Fitting a nanobody to the helix and loops of a BrnT family toxin

A surface that mixes acidic side chains, small hydrophobic groups and aromatic rings asks several things of a binder at once. Polar groups that give up water need new partners, while nonpolar ones need a cover of matching shape. Such a site lies on a BrnT family toxin from Burkholderiaceae, and the binder here is a nanobody of 116 residues. All structures and changes in binding come from computer prediction, with no laboratory measurement behind them.

The target sequence is: MRISFDPGKDVANNVKHGISLAMAAEIDWSDVMARPDTRSDYRELREIGFGFIGDRLYCVVFTQRGETFHVISLRKANMREVQDYAASY

The starting nanobody is: EVQLVESGGGLVQAGGSLGLSCSASGLAVSTASTGWYRQAPGKQREFVARIFRRGTIIYADTVKGRFTISRDNAKNTVYLQMNSLKPEDTAVYYCSSREGYGEPYWGQGTLVTVSS

Predicted complex (target, then binder):
């Protein structure tokens, strides 16, 4: 699994969430639940996924570019999202 | 063919304890995510607890601190220990297991009745 990200997006993500996009490489992608991100209509298909780093659930927004996941944002999941993820998985 | 068989249901007084088992065949619980759900009469099925492939565990808020999910890979079985039971825990309890994004498998359910 290969991860890429825009350095500008990485800086913005760190300012907003305190998390580097590089941390997406630590996600257990085999357990990620993802769905289309319908908030965007003029770009590559974006996906919103939920996956674990260690024992903590994260929300990752990404696009698939060949064999690479291009990561756009990364943040911790909130409590409602954790419950929904477990219930839906 | 995958089969999940729940057992351990029964009648118990409020404040009591009951242990449920979900025995799997045709699927290894060690490589699957297995969860417990329950459905009370006249209500929608609700999530209770799940143990993920890597061992992470998530509980519904309504059972946190009272219920414990565990997995025994050698017996290919997932357990739900229910303590401090309340009448509102009365339901048919189902286990559900899946590998990756495949369709989940469901057991037939086991009835738990908690009397006041």
């Amino acid at each position: 699994m290969r991860i890429s990200f825009d350095p500008g997006k990485d800086v913005a993500n760190n300012v907003k969430h305190g998390i580097s996009l590089a941390m997406a490489a630590e996600i257990d992608w085999s357990d990620v639940m993802a769905r289309p991100d319908t908030r965007s209509d003029y770009r590559e298909l974006r996906e919103i996924g939920f996956g674990f780093i260690g024992d903590r659930l994260y929300c990752v927004v990404f696009t698939q570019r060949g064999e690479t996941f291009h990561v756009i944002s990364l943040r911790k999941a909130n409590m409602r999202e954790v419950q929904d993820y477990a219930a839906s998985y | 063919e995958v089969q999940l068989v729940e057992s351990g249901g029964g009648l118990v007084q409020a404040g009591g304890s009951l242990g449920l088992s979900c025995s799997a065949s045709g699927l290894a619980v060690s490589t699957a995510s297995t969860g417990w759900y329950r459905q009370a009469p006249g209500k929608q099925r609700e999530f209770v607890a799940r143990i993920f492939r890597r061992g992470t565990i998530i509980y519904a808020d309504t059972v946190k601190g009272r219920f414990t999910i565990s997995r025994d890979n050698a017996k290919n079985t997932v357990y739900l220990q229910m303590n401090s039971l309340k009448p509102e825990d009365t339901a048919v309890y189902y286990c559900s297991s899946r590998e990756g994004y495949g369709e989940p498998y469901w057991g037939q359910g086991t009835l738990v009745t908690v009397s006041s």

Residues are numbered sequentially along each chain, without an antibody numbering scheme. On the target, a helical stretch from Val82 to Ala87 leads to the terminal Tyr89. The site also takes in Phe52 on a strand, a loop bearing Gly54 and Asp55, and an acidic patch at Asp28 and Asp31, followed by Val32 and Met33. Each round makes one or more swaps in the reference, the best design so far, and is judged against it.

Round 1 makes the swap F52Y in CDR2. The nanobody's Phe52 lies against the target's own Phe52 and its Tyr85, Ala86 and Tyr89. The swap is predicted to diminish binding, and the variant has no reliable pose. Tyrosine adds only a hydroxyl, which may lack room or a hydrogen-bonding partner in this largely nonpolar setting.

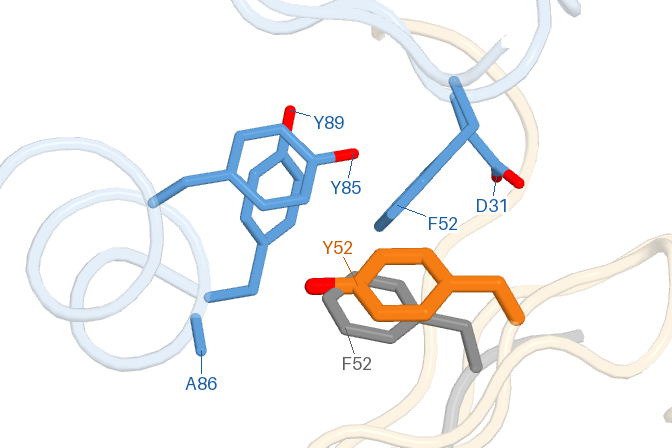
F52Y is shown with target Asp31, Phe52, Tyr85, Ala86 and Tyr89, with the old side chain gray, the new one orange and target residues blue. Only one of the repeated predictions is pictured each time, with dashes for its possible hydrogen bonds; the discussion ignores those that don't recur across predictions.

Round 2 tries R53Y. Arg53, also in CDR2, forms salt bridges with the target's Asp28 and Asp31 and a hydrogen bond to its Ser30. This is predicted to diminish binding greatly. No dependable placement emerges, but a rigid, neutral ring is plausibly a poor substitute for a flexible cation beside an acidic patch.

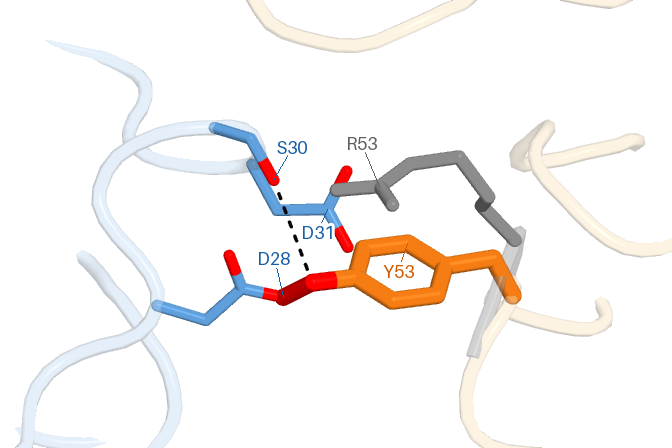
R53Y is shown with target Asp28, Ser30 and Asp31.

Round 3 combines F52K and R53G, replacing both the ring in the aromatic cluster and the arginine at the acidic patch. The pair is predicted to diminish binding severely, and the pose becomes uncertain. Lysine would bring a charge among nonpolar groups, and glycine offers the aspartates no side chain. Either could be responsible.

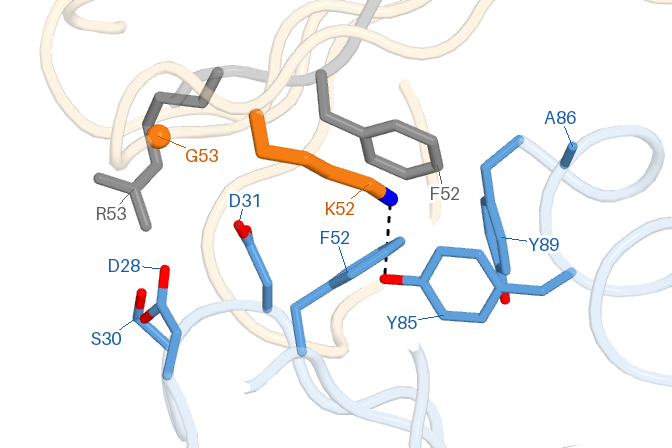
F52K and R53G are shown with target Asp28, Asp31, Phe52, Tyr85 and Tyr89.

In round 4, R53K again replaces the partner of the target's Asp28, Ser30 and Asp31. Predicted binding is about unchanged, and the reference stays. Lys53 hydrogen bonds to Ser30 and rests against Asp31, without the salt bridges. Taken with the tyrosine result, this suggests that a flexible positive group near the patch matters more than exact ion pairing.

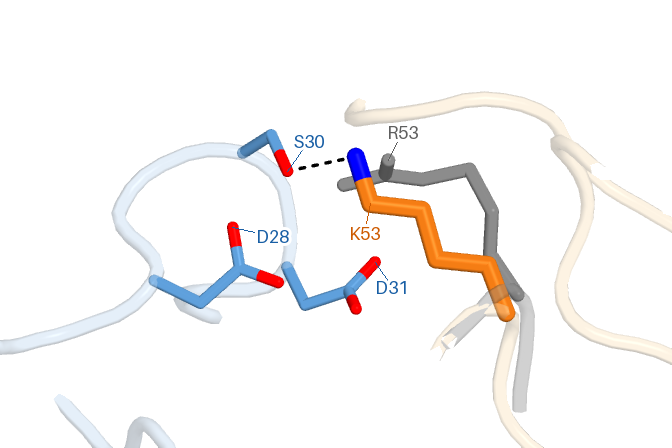
R53K is shown with target Asp28, Ser30 and Asp31.

Round 5 pairs T56L in CDR2 with R98L in CDR3. Thr56 touches the target's Phe52, while Arg98 lies on the target's Tyr89 and hydrogen bonds to its backbone. Together the swaps are predicted to diminish binding sharply, and the model cannot place the variant with confidence. Leucine side chains make no hydrogen bonds, so lost polarity is a possible cause, though the two effects cannot be separated.

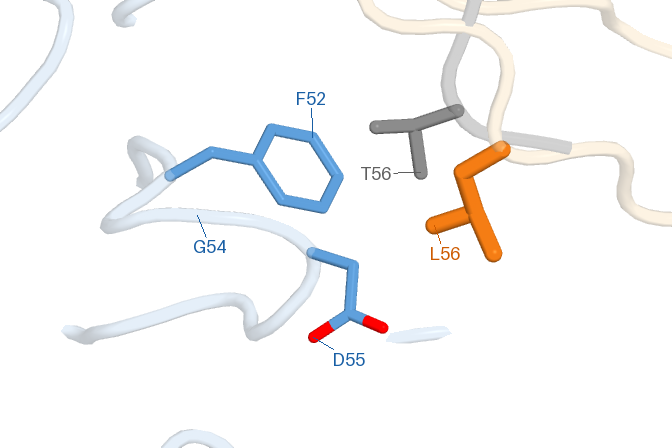
T56L is shown with target Phe52, Gly54 and Asp55.

Round 6 turns to R50F. Arg50 of CDR2 hydrogen bonds to the backbone of the target's Ala86 and Tyr89 and leans on the latter residue. The swap is predicted to diminish binding and yields no trustworthy pose. Backbone oxygens near the end of a helix often lack internal partners, and phenylalanine has no donor to offer them.

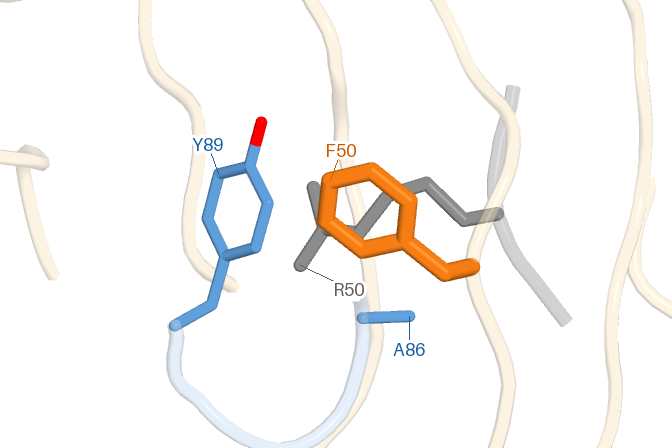
R50F is shown with target Ala86 and Tyr89.

Round 7 tests R98Y alone, at the other arginine that both touches the target's Tyr89 and bonds to its backbone. It is predicted to diminish binding, with the arrangement of the complex left unclear. A ring could in principle stack on Tyr89, but arginine's reach and positive charge may better suit the end of the target chain.

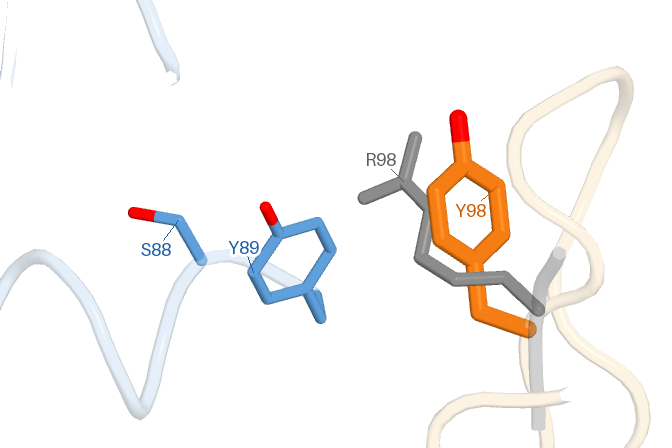
R98Y is shown with target Ser88 and Tyr89.

Round 8 introduces Y101T in CDR3. Tyr101 covers the target's Val32 and Met33 and hydrogen bonds to the backbone of Val32. The swap is predicted to boost binding, and this design becomes the reference. Thr101 retains only the contact with Met33, so the contacts do not explain the gain. Perhaps a smaller residue lets the loop settle more easily.

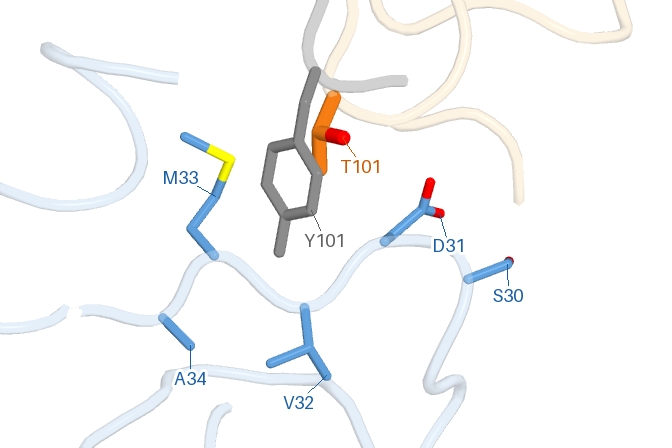
Y101T is shown with target Asp31, Val32 and Met33.

Round 9 makes T56I. In the current reference, Thr56 touches the target's Phe52 and Asp55 and hydrogen bonds to the aspartate. The prediction shows essentially no change in binding, so threonine stays. Ile56 touches the same residues without the hydrogen bond, suggesting that this bond is worth little or that extra nonpolar surface offsets its loss.

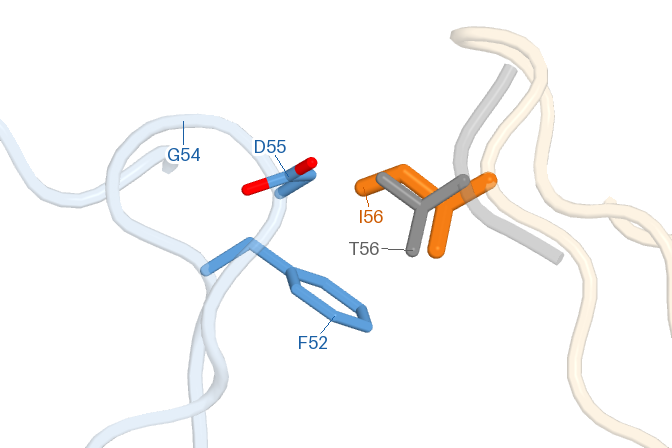
T56I is shown with target Phe52, Gly54 and Asp55.

Round 10 brings S33V to CDR1, where the small Ser33 sits against the target's Tyr89. This swap is predicted to diminish binding greatly, and no reliable pose is found. Valine's branched side chain may crowd Tyr89 or the nanobody residues around it, although loss of the serine hydroxyl could also contribute.

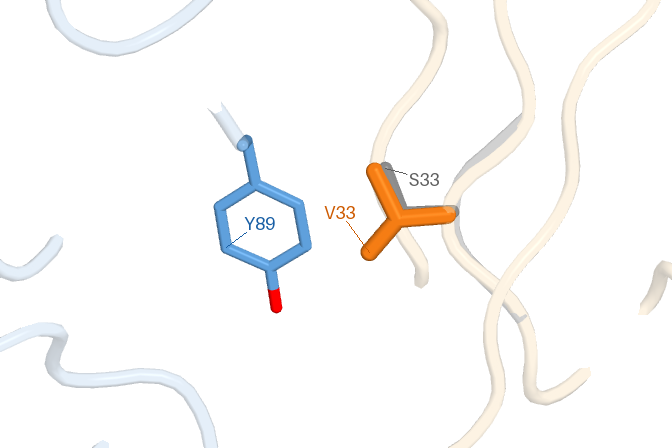
S33V, laid onto the earlier design's pose, is shown with target Tyr89.

Round 11 tries R50K. Arg50 now packs against the target's Ala86 and Tyr89 and bonds to the backbone of both. The swap is predicted to diminish binding. Lys50 keeps the hydrogen bonds but no longer packs on Ala86. The nanobody's Ser33 and Phe52 lose touch with Tyr89, and its Tyr37 shifts a hydrogen bond from the target's Ala87 backbone to that of Ala86. Since neither lysine nor phenylalanine serves, the position seems to need arginine's combination of donors and a flat face.

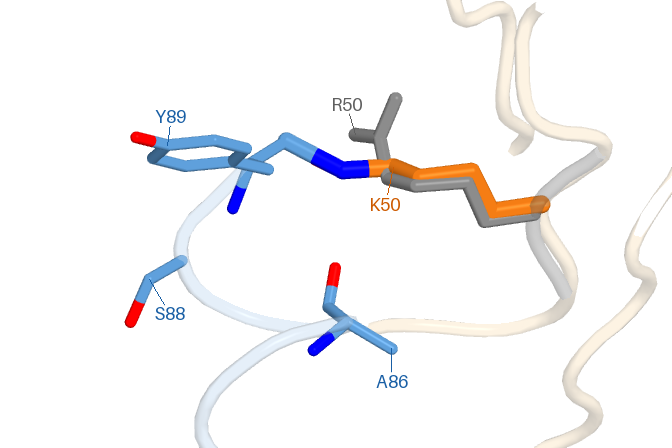
R50K is shown with target Ala86, Ser88 and Tyr89.

In round 12, I58V shortens a CDR2 side chain that rests on Val82 and Ala86 of the target helix. It is predicted to boost binding and is carried forward. Val58 keeps those contacts and also meets the target's Gln83. Removing one carbon probably lets the helix lie more snugly against the nanobody.

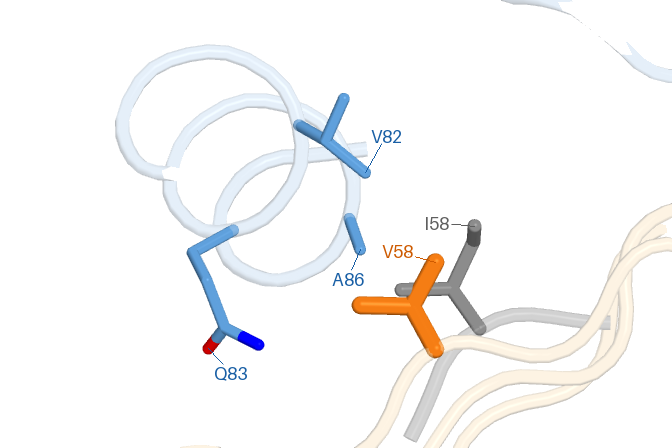
I58V is shown with target Val82, Gln83 and Ala86.

Round 13 makes T56Q, at a threonine that in this reference touches only the target's Phe52. The swap is predicted to boost binding and joins the reference. Gln56 still lies on Phe52 and adds a hydrogen bond to the backbone of the target's Gly54. Its longer side chain apparently covers the ring while delivering an amide to a partner that threonine does not reach.

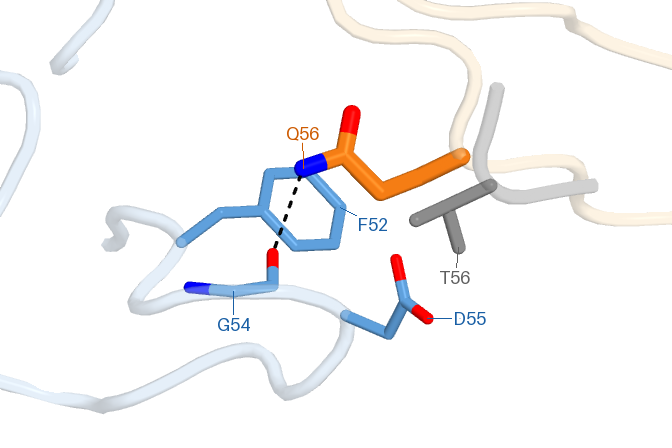
T56Q is shown with target Phe52, Gly54 and Asp55.

Round 14 combines Y59V in CDR2 with P104L in CDR3. Tyr59 uses its backbone to hydrogen bond to the target's Gln83, and Pro104 has no consistent contact with the target. The pair is predicted to boost binding, and both swaps are kept. Val59 preserves the backbone bond, Leu104 just grazes the target's Tyr89, and the backbone of the nanobody's Asp61 gains a hydrogen bond to Gln83. A small adjustment along the helix may be responsible, but neither swap can be credited alone.

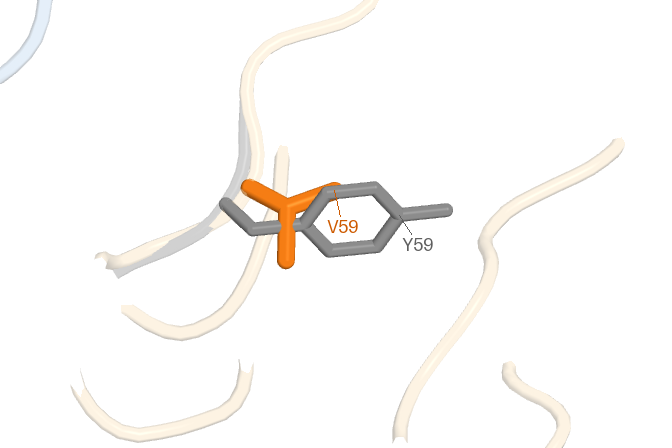
Y59V is shown, with no target residue close enough to be drawn.

Round 15 applies G100D and T101S to CDR3. The backbone of Gly100 hydrogen bonds to the target's Tyr89, and Thr101 touches its Met33. These swaps are predicted to diminish binding. Asp100 lacks the backbone bond and sits near the like charge of the target's Asp31, while Ser101 makes no steady contact. Charge repulsion and the loss of threonine's methyl group are both plausible costs.

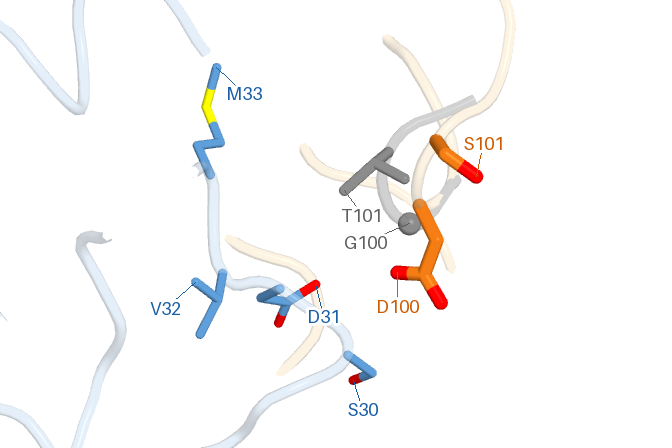
G100D and T101S are shown with target Ser30, Asp31, Val32 and Met33.

Round 16 joins R98S with G100P. Here Arg98 lies against the target's Tyr89, and Gly100 bonds to that residue through its backbone. The combination is predicted to diminish binding severely. Ser98 scarcely reaches Tyr89, Pro100 holds no lasting contact, and the nanobody's Thr101 leaves the target's Met33. Serine is short, and proline restricts the backbone and lacks an amide hydrogen, so either may loosen the hold of CDR3.

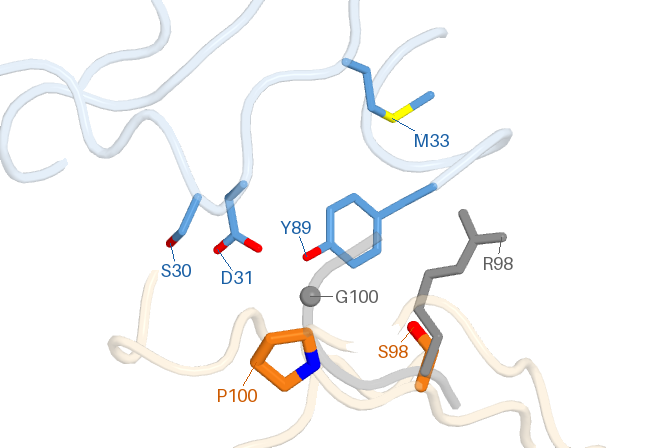
G100P and R98S are shown with target Asp31, Met33 and Tyr89.

Round 17 makes Q56T and V59Y, restoring two starting residues. Gln56 touches the target's Phe52 and bonds to its Gly54 backbone, while the backbone of Val59 bonds to its Gln83. The double swap is predicted to diminish binding. Thr56 stays on Phe52 but bonds to the target's Asp55 instead. Tyr59 keeps the bond to Gln83, whereas the nanobody's Asp61 loses its own. This agrees with the earlier gain from glutamine, but leaves the share of position 59 unresolved.

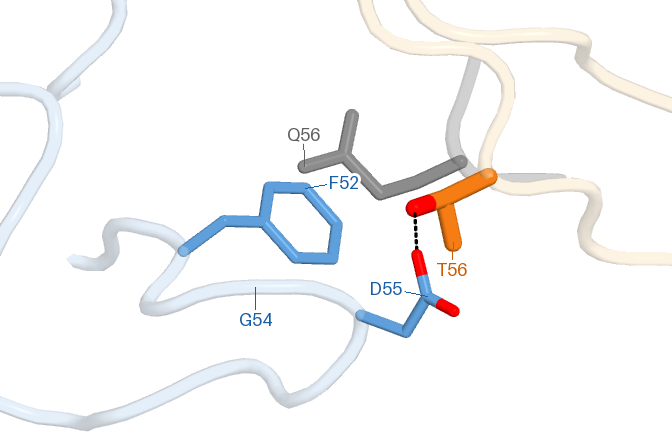
Q56T is shown with target Phe52, Gly54 and Asp55.

Round 18 tests Q56I, replacing the glutamine that spans the target's Phe52 and Gly54. It is predicted to diminish binding. Ile56 touches the target's Phe52 and Asp55 but cannot bond to Gly54. Farther away, the nanobody's Tyr37 stops packing on the target's Ala87, and its Asp61 again loses the bond to Gln83, this time with Val59 in place. Because isoleucine earlier matched threonine, glutamine's advantage over both probably lies in its polar reach, which may also help seat the helix.

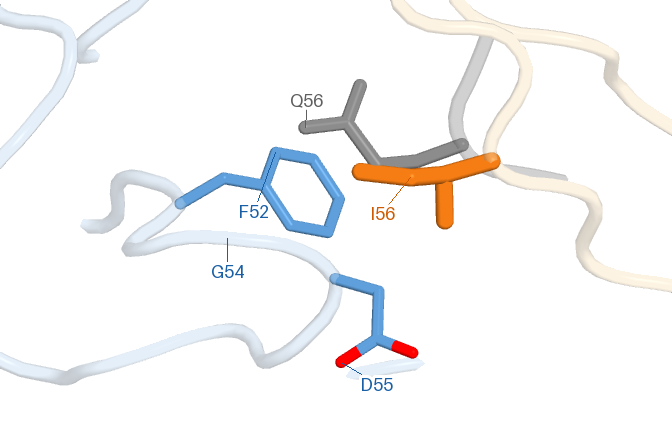
Q56I is shown with target Phe52, Gly54 and Asp55.

The best design overall is the reference set in round 14, carrying T56Q, I58V, Y59V, Y101T and P104L. It is predicted to bind far better than the starting nanobody, and its interface is modelled with confidence.

Its sequence is: EVQLVESGGGLVQAGGSLGLSCSASGLAVSTASTGWYRQAPGKQREFVARIFRRGQIVVADTVKGRFTISRDNAKNTVYLQMNSLKPEDTAVYYCSSREGTGELYWGQGTLVTVSS

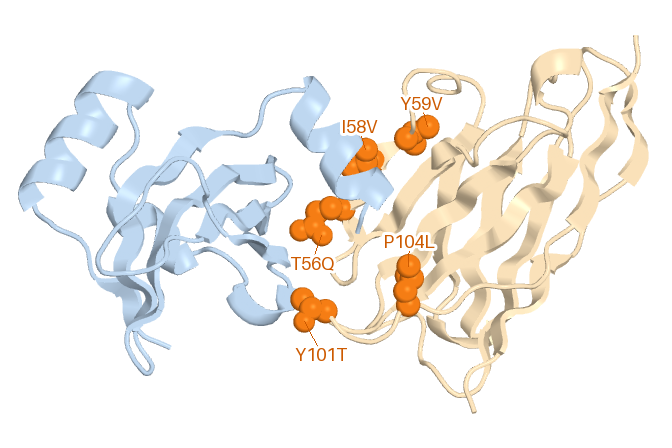
The whole final complex is shown with the target pale blue, the nanobody pale orange and the side chains that differ from the start as orange spheres.

Against this target, the predictions favor a close fit around Tyr89 and the helix before it. On the nanobody, that means a small serine at 33, arginine at 50 to pack and bond to the target's backbone, and phenylalanine at 52 among the aromatic rings. Arginine at 98 and glycine at 100 also engage Tyr89, and no design that changes them does as well, though Gly100 is changed only alongside other swaps. Valine is preferred to isoleucine at 58, against the helix. The nanobody's Tyr37 and Phe47 also meet the helix but remain untested, and Val59 and Leu104 are supported only as a pair.

Elsewhere the predictions favor arginine or lysine at nanobody position 53, facing the acidic patch alongside the untested Arg54. They prefer glutamine at 56, reaching past the target's Phe52 to the Gly54 backbone, and a compact threonine at 101 beside the target's Met33. They argue against added bulk at 33, a hydroxyl on the ring at 52, aromatic replacements for the arginines at 50, 53 and 98, and probably negative charge near the target's Asp31.